# An antibody Fv against the periplasmic mercury ion-binding protein

A loop proline, flanked by a helix and strands, marked the site studied here on the periplasmic mercury ion-binding protein from Pseudomonadota. The binder was an antibody Fv. All structures and binding effects described here were computed, and none was measured.

Target sequence: MRKLLIAALAALPLAALAATPKTVTLEVQNMTCKLCPITVKKSLEKVPGVNAVEVDFDKKTATVTYDPDKAQPEALTEATTNAGYPSAVQK

Starting design: VH: QVQLVQSGAEVKKPGASVKVSCKAFGYTFTKYFMHWVRQAPGQGLEWVGWINPYRGNTRYAQKFQGRVTMTRDTSISTAYMELSRLRSDDTAVYYCARLSVERGFALDSWGQGTMVTVSS VL: DIQMTQSPSSVSASVGDRVTIACQASQYINNWLNWYQQRPGKAPQLLIYKASTLHSGVPSRFSGSGSGTDFTLTINSLQPEDFATYYCQQSLSTPTTFGGGTKLEIK

Predicted complex (target, then binder):
């Protein structure tokens, strides 16, 4: 069962399973409390196509791995901003 | 061209309320937080609070909790700040200013300011 | 809250002089430090953001440096239009906080 899914991801040209994940890092304002990373992470995880979120409290960043066919960086910055944490894509 | 245009000067008595407006031009109003900053005569800049125009949620400086209310009307791209139970030390110029995440989370555009004078 | 201490509170200088203004944060703020210029009777204007990046249209005689807690604004070859009050501001967290200002006056 898991081996069939891995084979489909690795070889099969199914658009959704063949998409290469992208990673983007956001600079995040207002992330000053110990529980703030949880709220930021949850806001990003709600965006369809987000696969993983890593929040670095010391650097004030959120690194997001996502499916580019389902999500764009603008949706990620919008999600944290609407949760009270303005953000921008780190250059 | 980003521009913030504020309502005119106000003269109030102690105990009254004031509501200052800030109309935004030249950008998508709901995409940027609006901050309010005041400056008493001859003094420095003091942060009052912010509003997220998209959701309408706010955060205020502790000294203004219970006396300030920030709102917006997205249909006319206008932010408002209302300060109640005015006292003489509320005499200041009140600025709205736009938060720009693209410019280092700085306040990159400011309104012209609204002078609020509180005198008996 | 992060306190911002700015020095000096005022400085007198002549056209053509080099002026430096210091700003110190009470906590580590990396490079989340902005500078504003306020001319008499006018609203503040963004001058420098992220400690050292000049805002669009700002003359190259302005520069910013520093990181962590200690920051400097430098004005090389002072011009008549540079006589104003300068504020630093941390933008890492709410409440965003400003230095007390530095008034730059004509000698």

Numbering runs sequentially along each chain and follows no antibody scheme. Binder residues are marked heavy or light, and all others belong to the target.

In the starting model, the heavy chain surrounded that proline, Pro86, and reached Thr81 and Asn82 on the helix. The light chain met Glu27, Lys60 and the loop carrying Gln29, Asn30 and Thr32.

## Light CDR3 and the Gln29 loop

Trial 1 combined light Ser91 to Asp with light Leu92 to Ile, and the variant was predicted to bind far worse. The original residues had used their backbones to hydrogen-bond with Gln29 and Asn30, respectively, and the leucine had also rested against Lys60. The variant could not be placed reliably on the target. An added charge or a branch near the backbone may have disturbed the loop, but the two effects could not be separated.

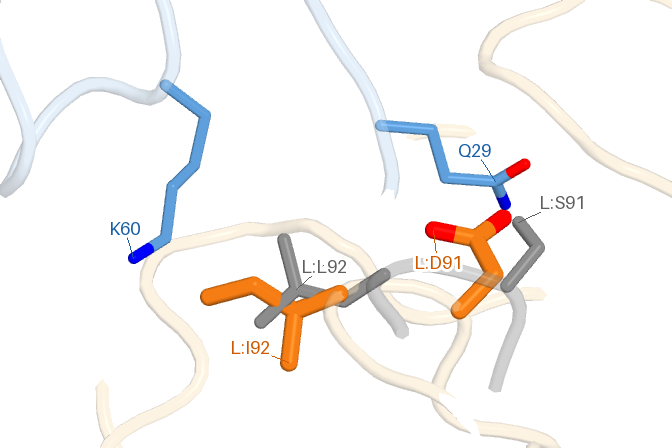
Light Ser91 to Asp and light Leu92 to Ile near Gln29 and Lys60, with old side chains gray, new ones orange and target residues blue. Dashes in these pictures mark polar contacts in a single prediction; the text follows the consensus of the predictions, so the two can differ.

## The heavy chain around Pro86 and the helix

In trial 2, heavy Leu99 to Gly sent computed binding sharply down. This CDR3 leucine had lain against Pro86, and without it no dependable pose emerged. Glycine offers no side chain to cover a proline ring and also loosens the backbone, either of which could account for the loss.

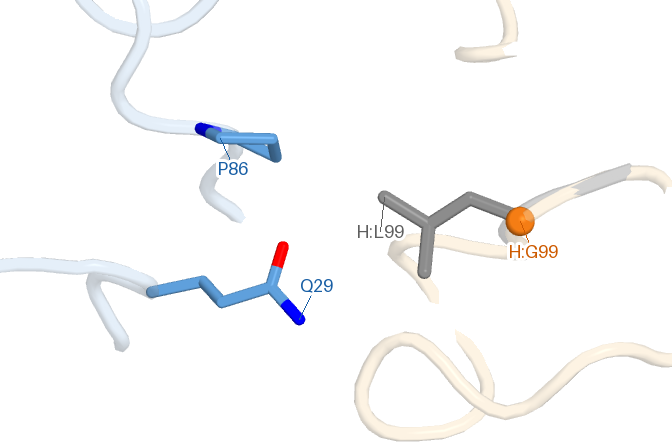
Heavy Leu99 to Gly, overlaid on the earlier pose beside Gln29 and Pro86.

Trial 3, heavy Phe33 to Trp, was predicted to boost binding greatly. The new CDR1 ring covered Thr81, Gly84 and Pro86, as the old one had, and heavy Asn52 gained a hydrogen bond to Asn82. A glycine leaves room on a protein surface, and the larger indole probably filled the space over Gly84 more fully. This variant became the best design so far.

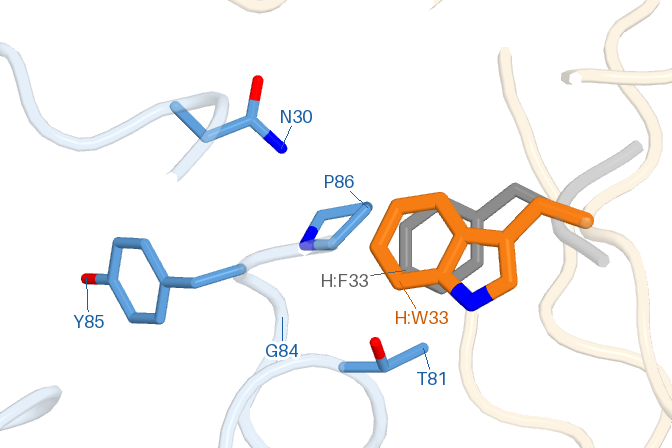
Heavy Phe33 to Trp among Thr81, Gly84, Tyr85 and Pro86.

Computed binding went up with heavy Arg55 to Asn in trial 4. In the best design so far, this CDR2 arginine had only leaned on Asn82, whereas the asparagine hydrogen-bonded to that residue's backbone. A short, neutral amide may have been easier to hold in place than a long, charged chain. The swap was kept.

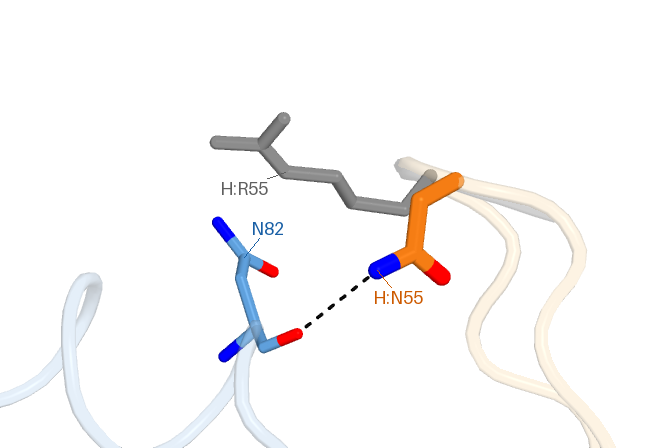
Heavy Arg55 to Asn next to Asn82.

Trial 5 changed heavy Trp33 to Arg and was predicted to diminish binding severely. The indole's fit over Thr81, Gly84 and Pro86 gave way to a complex too uncertain to interpret. Arginine is also large, so the patch seemed to call for a broad, uncharged ring more than for size alone.

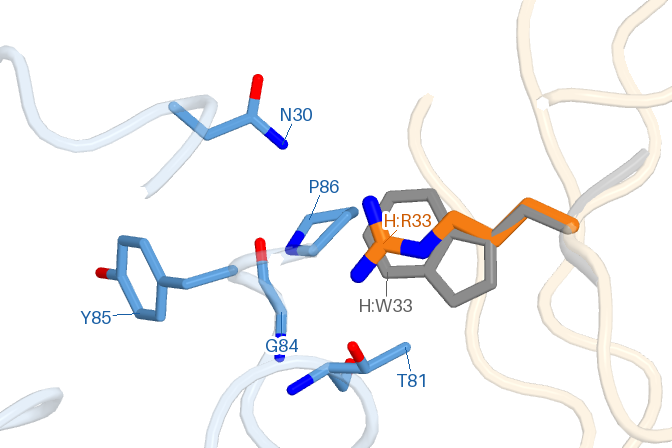
Heavy Trp33 to Arg, superimposed on the earlier pose with Thr81, Gly84 and Pro86.

## Heavy CDR3 and its neighbours

Trial 6 paired heavy Val101 to Arg with light His55 to Gln, and the result was predicted to bind better. The valine had sat against Pro86, Ser87 and Ala88. The arginine stayed on Pro86 and Ser87, lay along Thr81, and hydrogen-bonded to Thr77, Thr81 and the Ser87 backbone, while heavy Phe105 lost a contact with Ala88.

Light position 55, in CDR2, had no lasting contact before or after. That made the arginine the likelier contributor, although neither swap was tried alone. Both were carried forward.

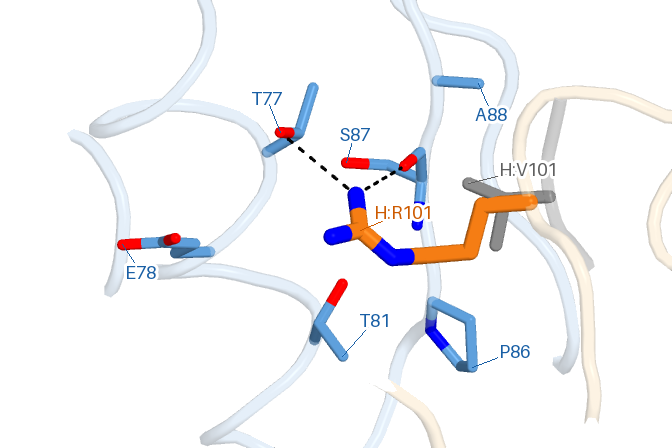
Heavy Val101 to Arg with Thr77, Thr81, Pro86, Ser87 and Ala88.

With heavy Leu99 to Ile, trial 7 was predicted to bind much worse. The isoleucine left Pro86 and only grazed Gln29, and heavy Arg101 lost its hydrogen bond to Thr77. Because leucine and isoleucine are equal in size and both nonpolar, shape was the probable cause: branching nearer the backbone seemed to put the bulk out of reach of the proline.

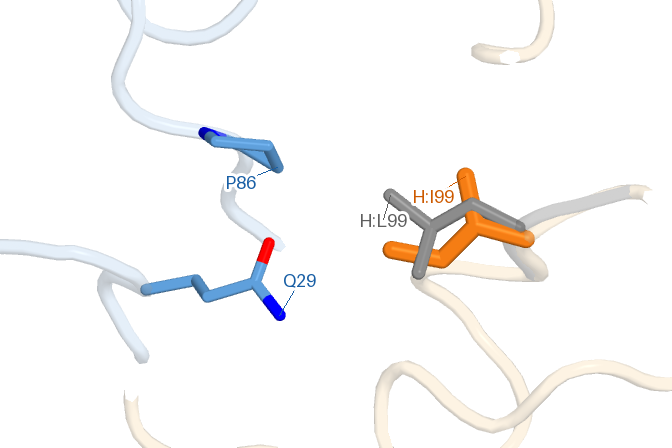
Heavy Leu99 to Ile near Gln29 and Pro86.

Heavy Arg101 to Ser, in trial 8, left computed binding about the same. The serine lacked the arginine's hydrogen bonds and merely brushed Pro86, Ser87 and Ala88, so the contacts did not explain the result. Perhaps those bonds had only repaid the cost of ordering a long side chain and stripping away its water. The best design so far retained arginine.

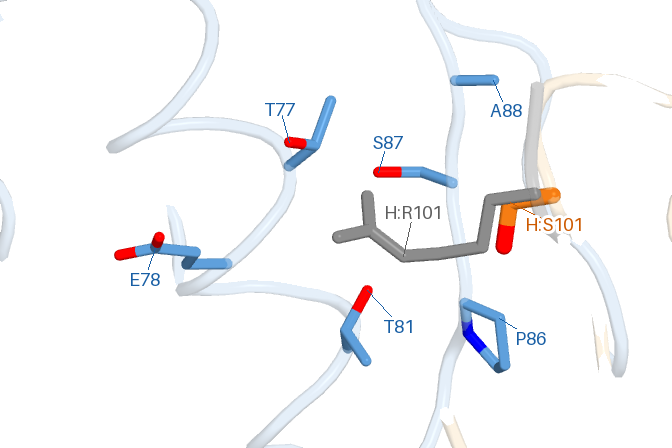
Heavy Arg101 to Ser alongside Thr77, Thr81, Pro86, Ser87 and Ala88.

Trial 9 brought together heavy Tyr54 to Arg and heavy Arg101 to Lys, and computed binding went down steeply. The CDR2 tyrosine had pressed against Asn82, but its replacement only skimmed Glu78 and Asn82. The lysine still lay on Pro86 and Ser87, without the earlier hydrogen bonds. Since serine had shed those bonds at no clear cost, losing the tyrosine ring was the more plausible cause, though the trial did not isolate it.

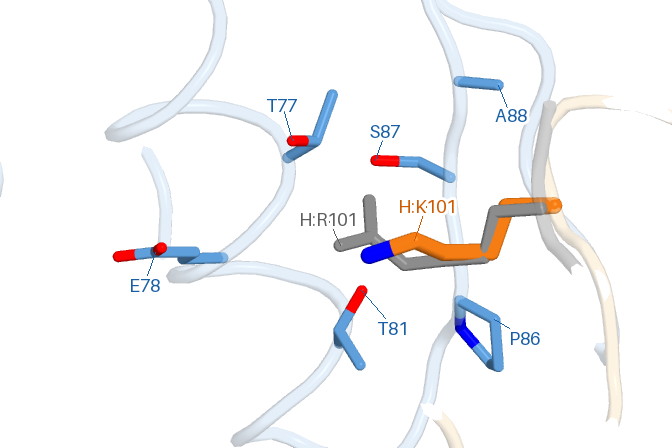
Heavy Arg101 to Lys with Thr77, Thr81, Pro86 and Ser87.

## Both chains, from Glu27 to Pro86

In trial 10, heavy Trp50 to Pro and light Ser91 to Arg were together predicted to diminish binding greatly. The tryptophan had made no persistent target contact, while the serine's backbone had bonded to Gln29. No reliable pose was found for the variant. Proline might have distorted the base of heavy CDR2, or arginine might have crowded Gln29, and either could have been enough.

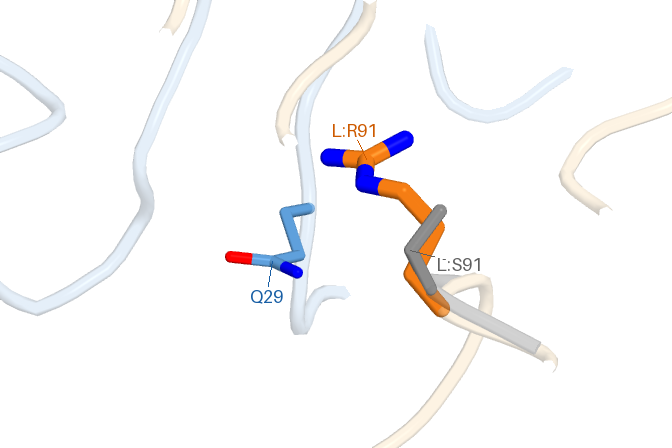
Light Ser91 to Arg, laid over the earlier pose beside Gln29.

Trial 11 returned heavy Trp33 to Phe, and the design was predicted to bind far worse. The smaller ring kept Thr81 and Pro86 but no longer covered Gly84, and a contact gained between light Ser93 and Thr32 did not compensate. This agreed with trial 3 and suggested that the breadth of the indole mattered as well as its aromatic character.

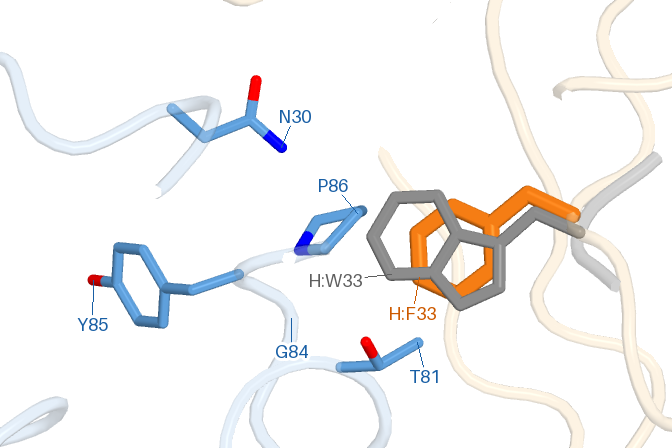
Heavy Trp33 to Phe with Thr81, Gly84, Tyr85 and Pro86.

Light Trp32 to Glu, the swap in trial 12, drove computed binding far down. This CDR1 tryptophan had spread across Glu27, Val28 and Gln29, and the variant had no trustworthy placement. Glutamate removed a wide packing surface and probably brought a repelling charge close to Glu27.

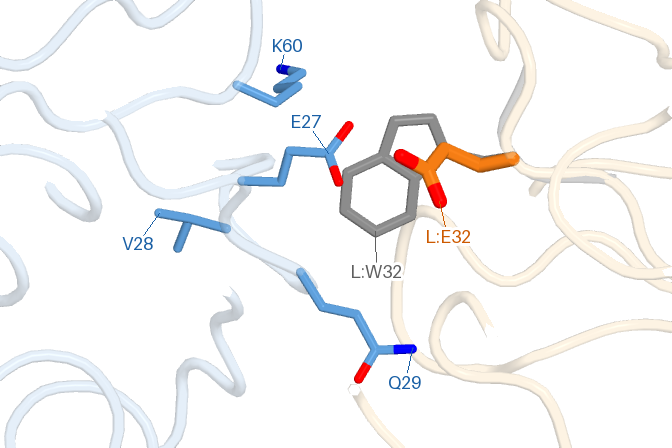
Light Trp32 to Glu, overlaid on the earlier pose with Glu27, Val28, Gln29 and Lys60.

Trial 13 joined heavy Arg101 to Thr with heavy Phe105 to Val, a pair predicted to bind much worse. The arginine had reached the helix, and the CDR3 phenylalanine had bridged from Glu27 and Gln29 to Pro86 and Ser87. The new complex was too uncertain for contacts to be assigned. Valine was probably too short to span that gap, although a cost from the threonine could not be excluded.

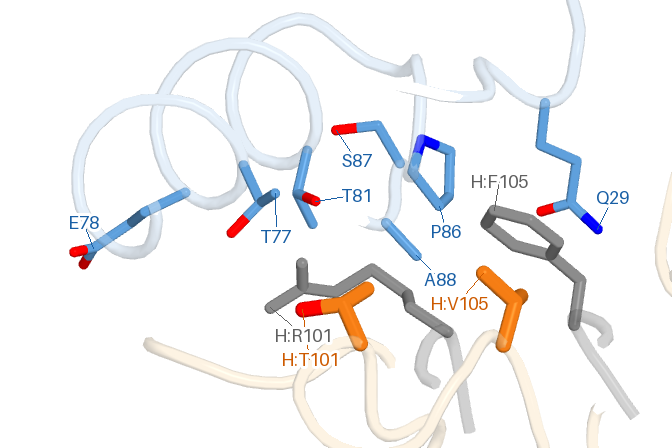
Heavy Arg101 to Thr and heavy Phe105 to Val among Gln29, Thr77, Thr81, Pro86 and Ser87.

For heavy Leu99 to Arg, in trial 14, the prediction was a large drop in binding. Where leucine had fitted against Pro86, arginine yielded no convincing pose, perhaps because a long, charged chain could not be buried there. Taken with glycine and isoleucine, it pointed to a space that suited leucine's particular size, shape and nonpolar surface.

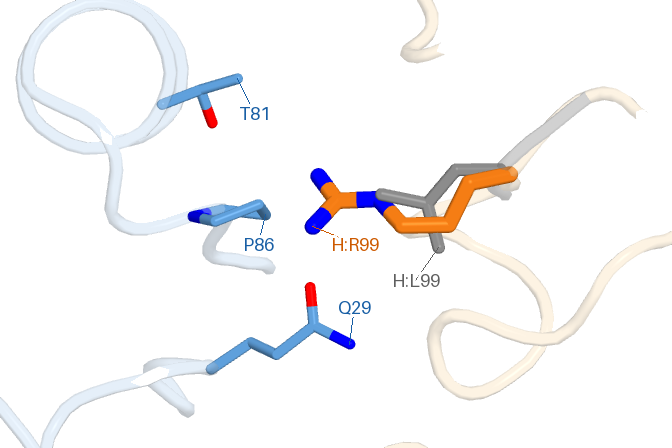
Heavy Leu99 to Arg, superimposed on the earlier pose with Gln29, Thr81 and Pro86.

Trial 15 combined heavy Arg101 to Leu with light Trp32 to Gln, and computed binding went down. The leucine kept only Pro86 from the arginine's partners. The glutamine scarcely reached Glu27, giving up the tryptophan's hold on Val28 and Gln29, and light Leu92 lost contact with Lys60. The decline was milder than in trial 12, which would fit a neutral amide being better tolerated than an acid near Glu27, but the second swap clouded the comparison.

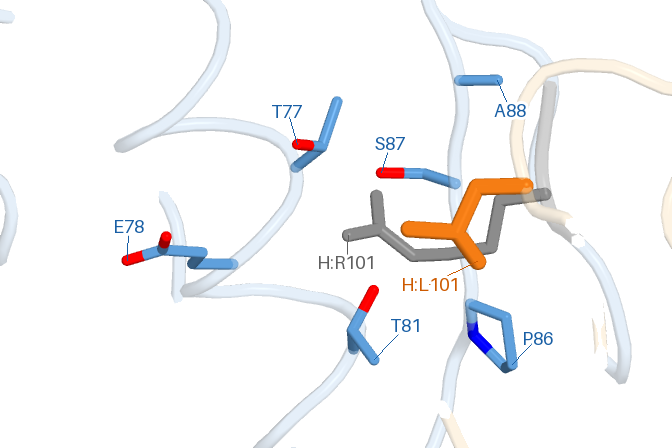
Heavy Arg101 to Leu near Thr77, Thr81, Pro86 and Ser87.

## The whole interface

The best design overall came from trial 6 and carried heavy Phe33 to Trp, heavy Arg55 to Asn, heavy Val101 to Arg and light His55 to Gln. It was predicted to bind far better than the start, and its interface was modelled with confidence.

Final design: VH: QVQLVQSGAEVKKPGASVKVSCKAFGYTFTKYWMHWVRQAPGQGLEWVGWINPYNGNTRYAQKFQGRVTMTRDTSISTAYMELSRLRSDDTAVYYCARLSRERGFALDSWGQGTMVTVSS VL: DIQMTQSPSSVSASVGDRVTIACQASQYINNWLNWYQQRPGKAPQLLIYKASTLQSGVPSRFSGSGSGTDFTLTINSLQPEDFATYYCQQSLSTPTTFGGGTKLEIK

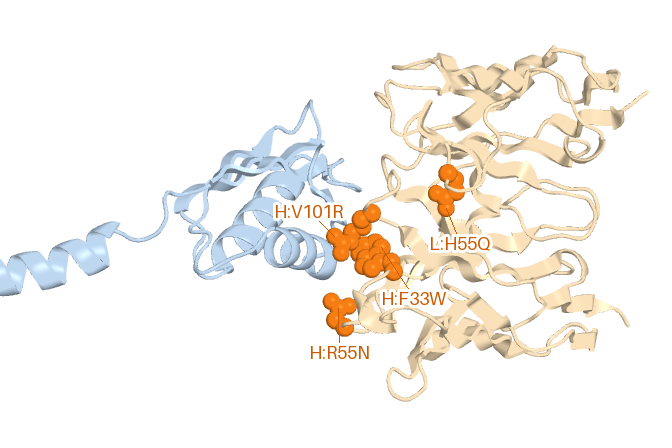
The whole final complex, with the target pale blue, the binder pale orange and the side chains that differ from the start as orange spheres.

The predictions favored closely fitted, uncharged side chains around Pro86. The clearest cases were tryptophan at heavy 33, covering Thr81, Gly84 and the proline, and leucine at heavy 99. They also favored tryptophan at light 32, across Glu27 to Gln29, and a short amide at heavy 55 for the Asn82 backbone. Heavy 101 was more permissive, with arginine and serine faring about equally.

On the weaker evidence of paired swaps, the predictions favored keeping the aromatic rings of heavy Trp50, heavy Tyr54 and heavy Phe105, along with light Ser91 and light Leu92, whose backbones met the Gln29 loop. The final model also had salt bridges from heavy Lys31 to Glu78 and from light Lys50 to Glu27, and hydrogen bonds from heavy Asn52 to Asn82 and from light Thr94 to Asn30, but those positions were never varied.

The changes to avoid, as far as the predictions went, were a smaller ring or a positive charge at heavy 33, an acid at light 32, and a missing, charged or differently branched side chain at heavy 99.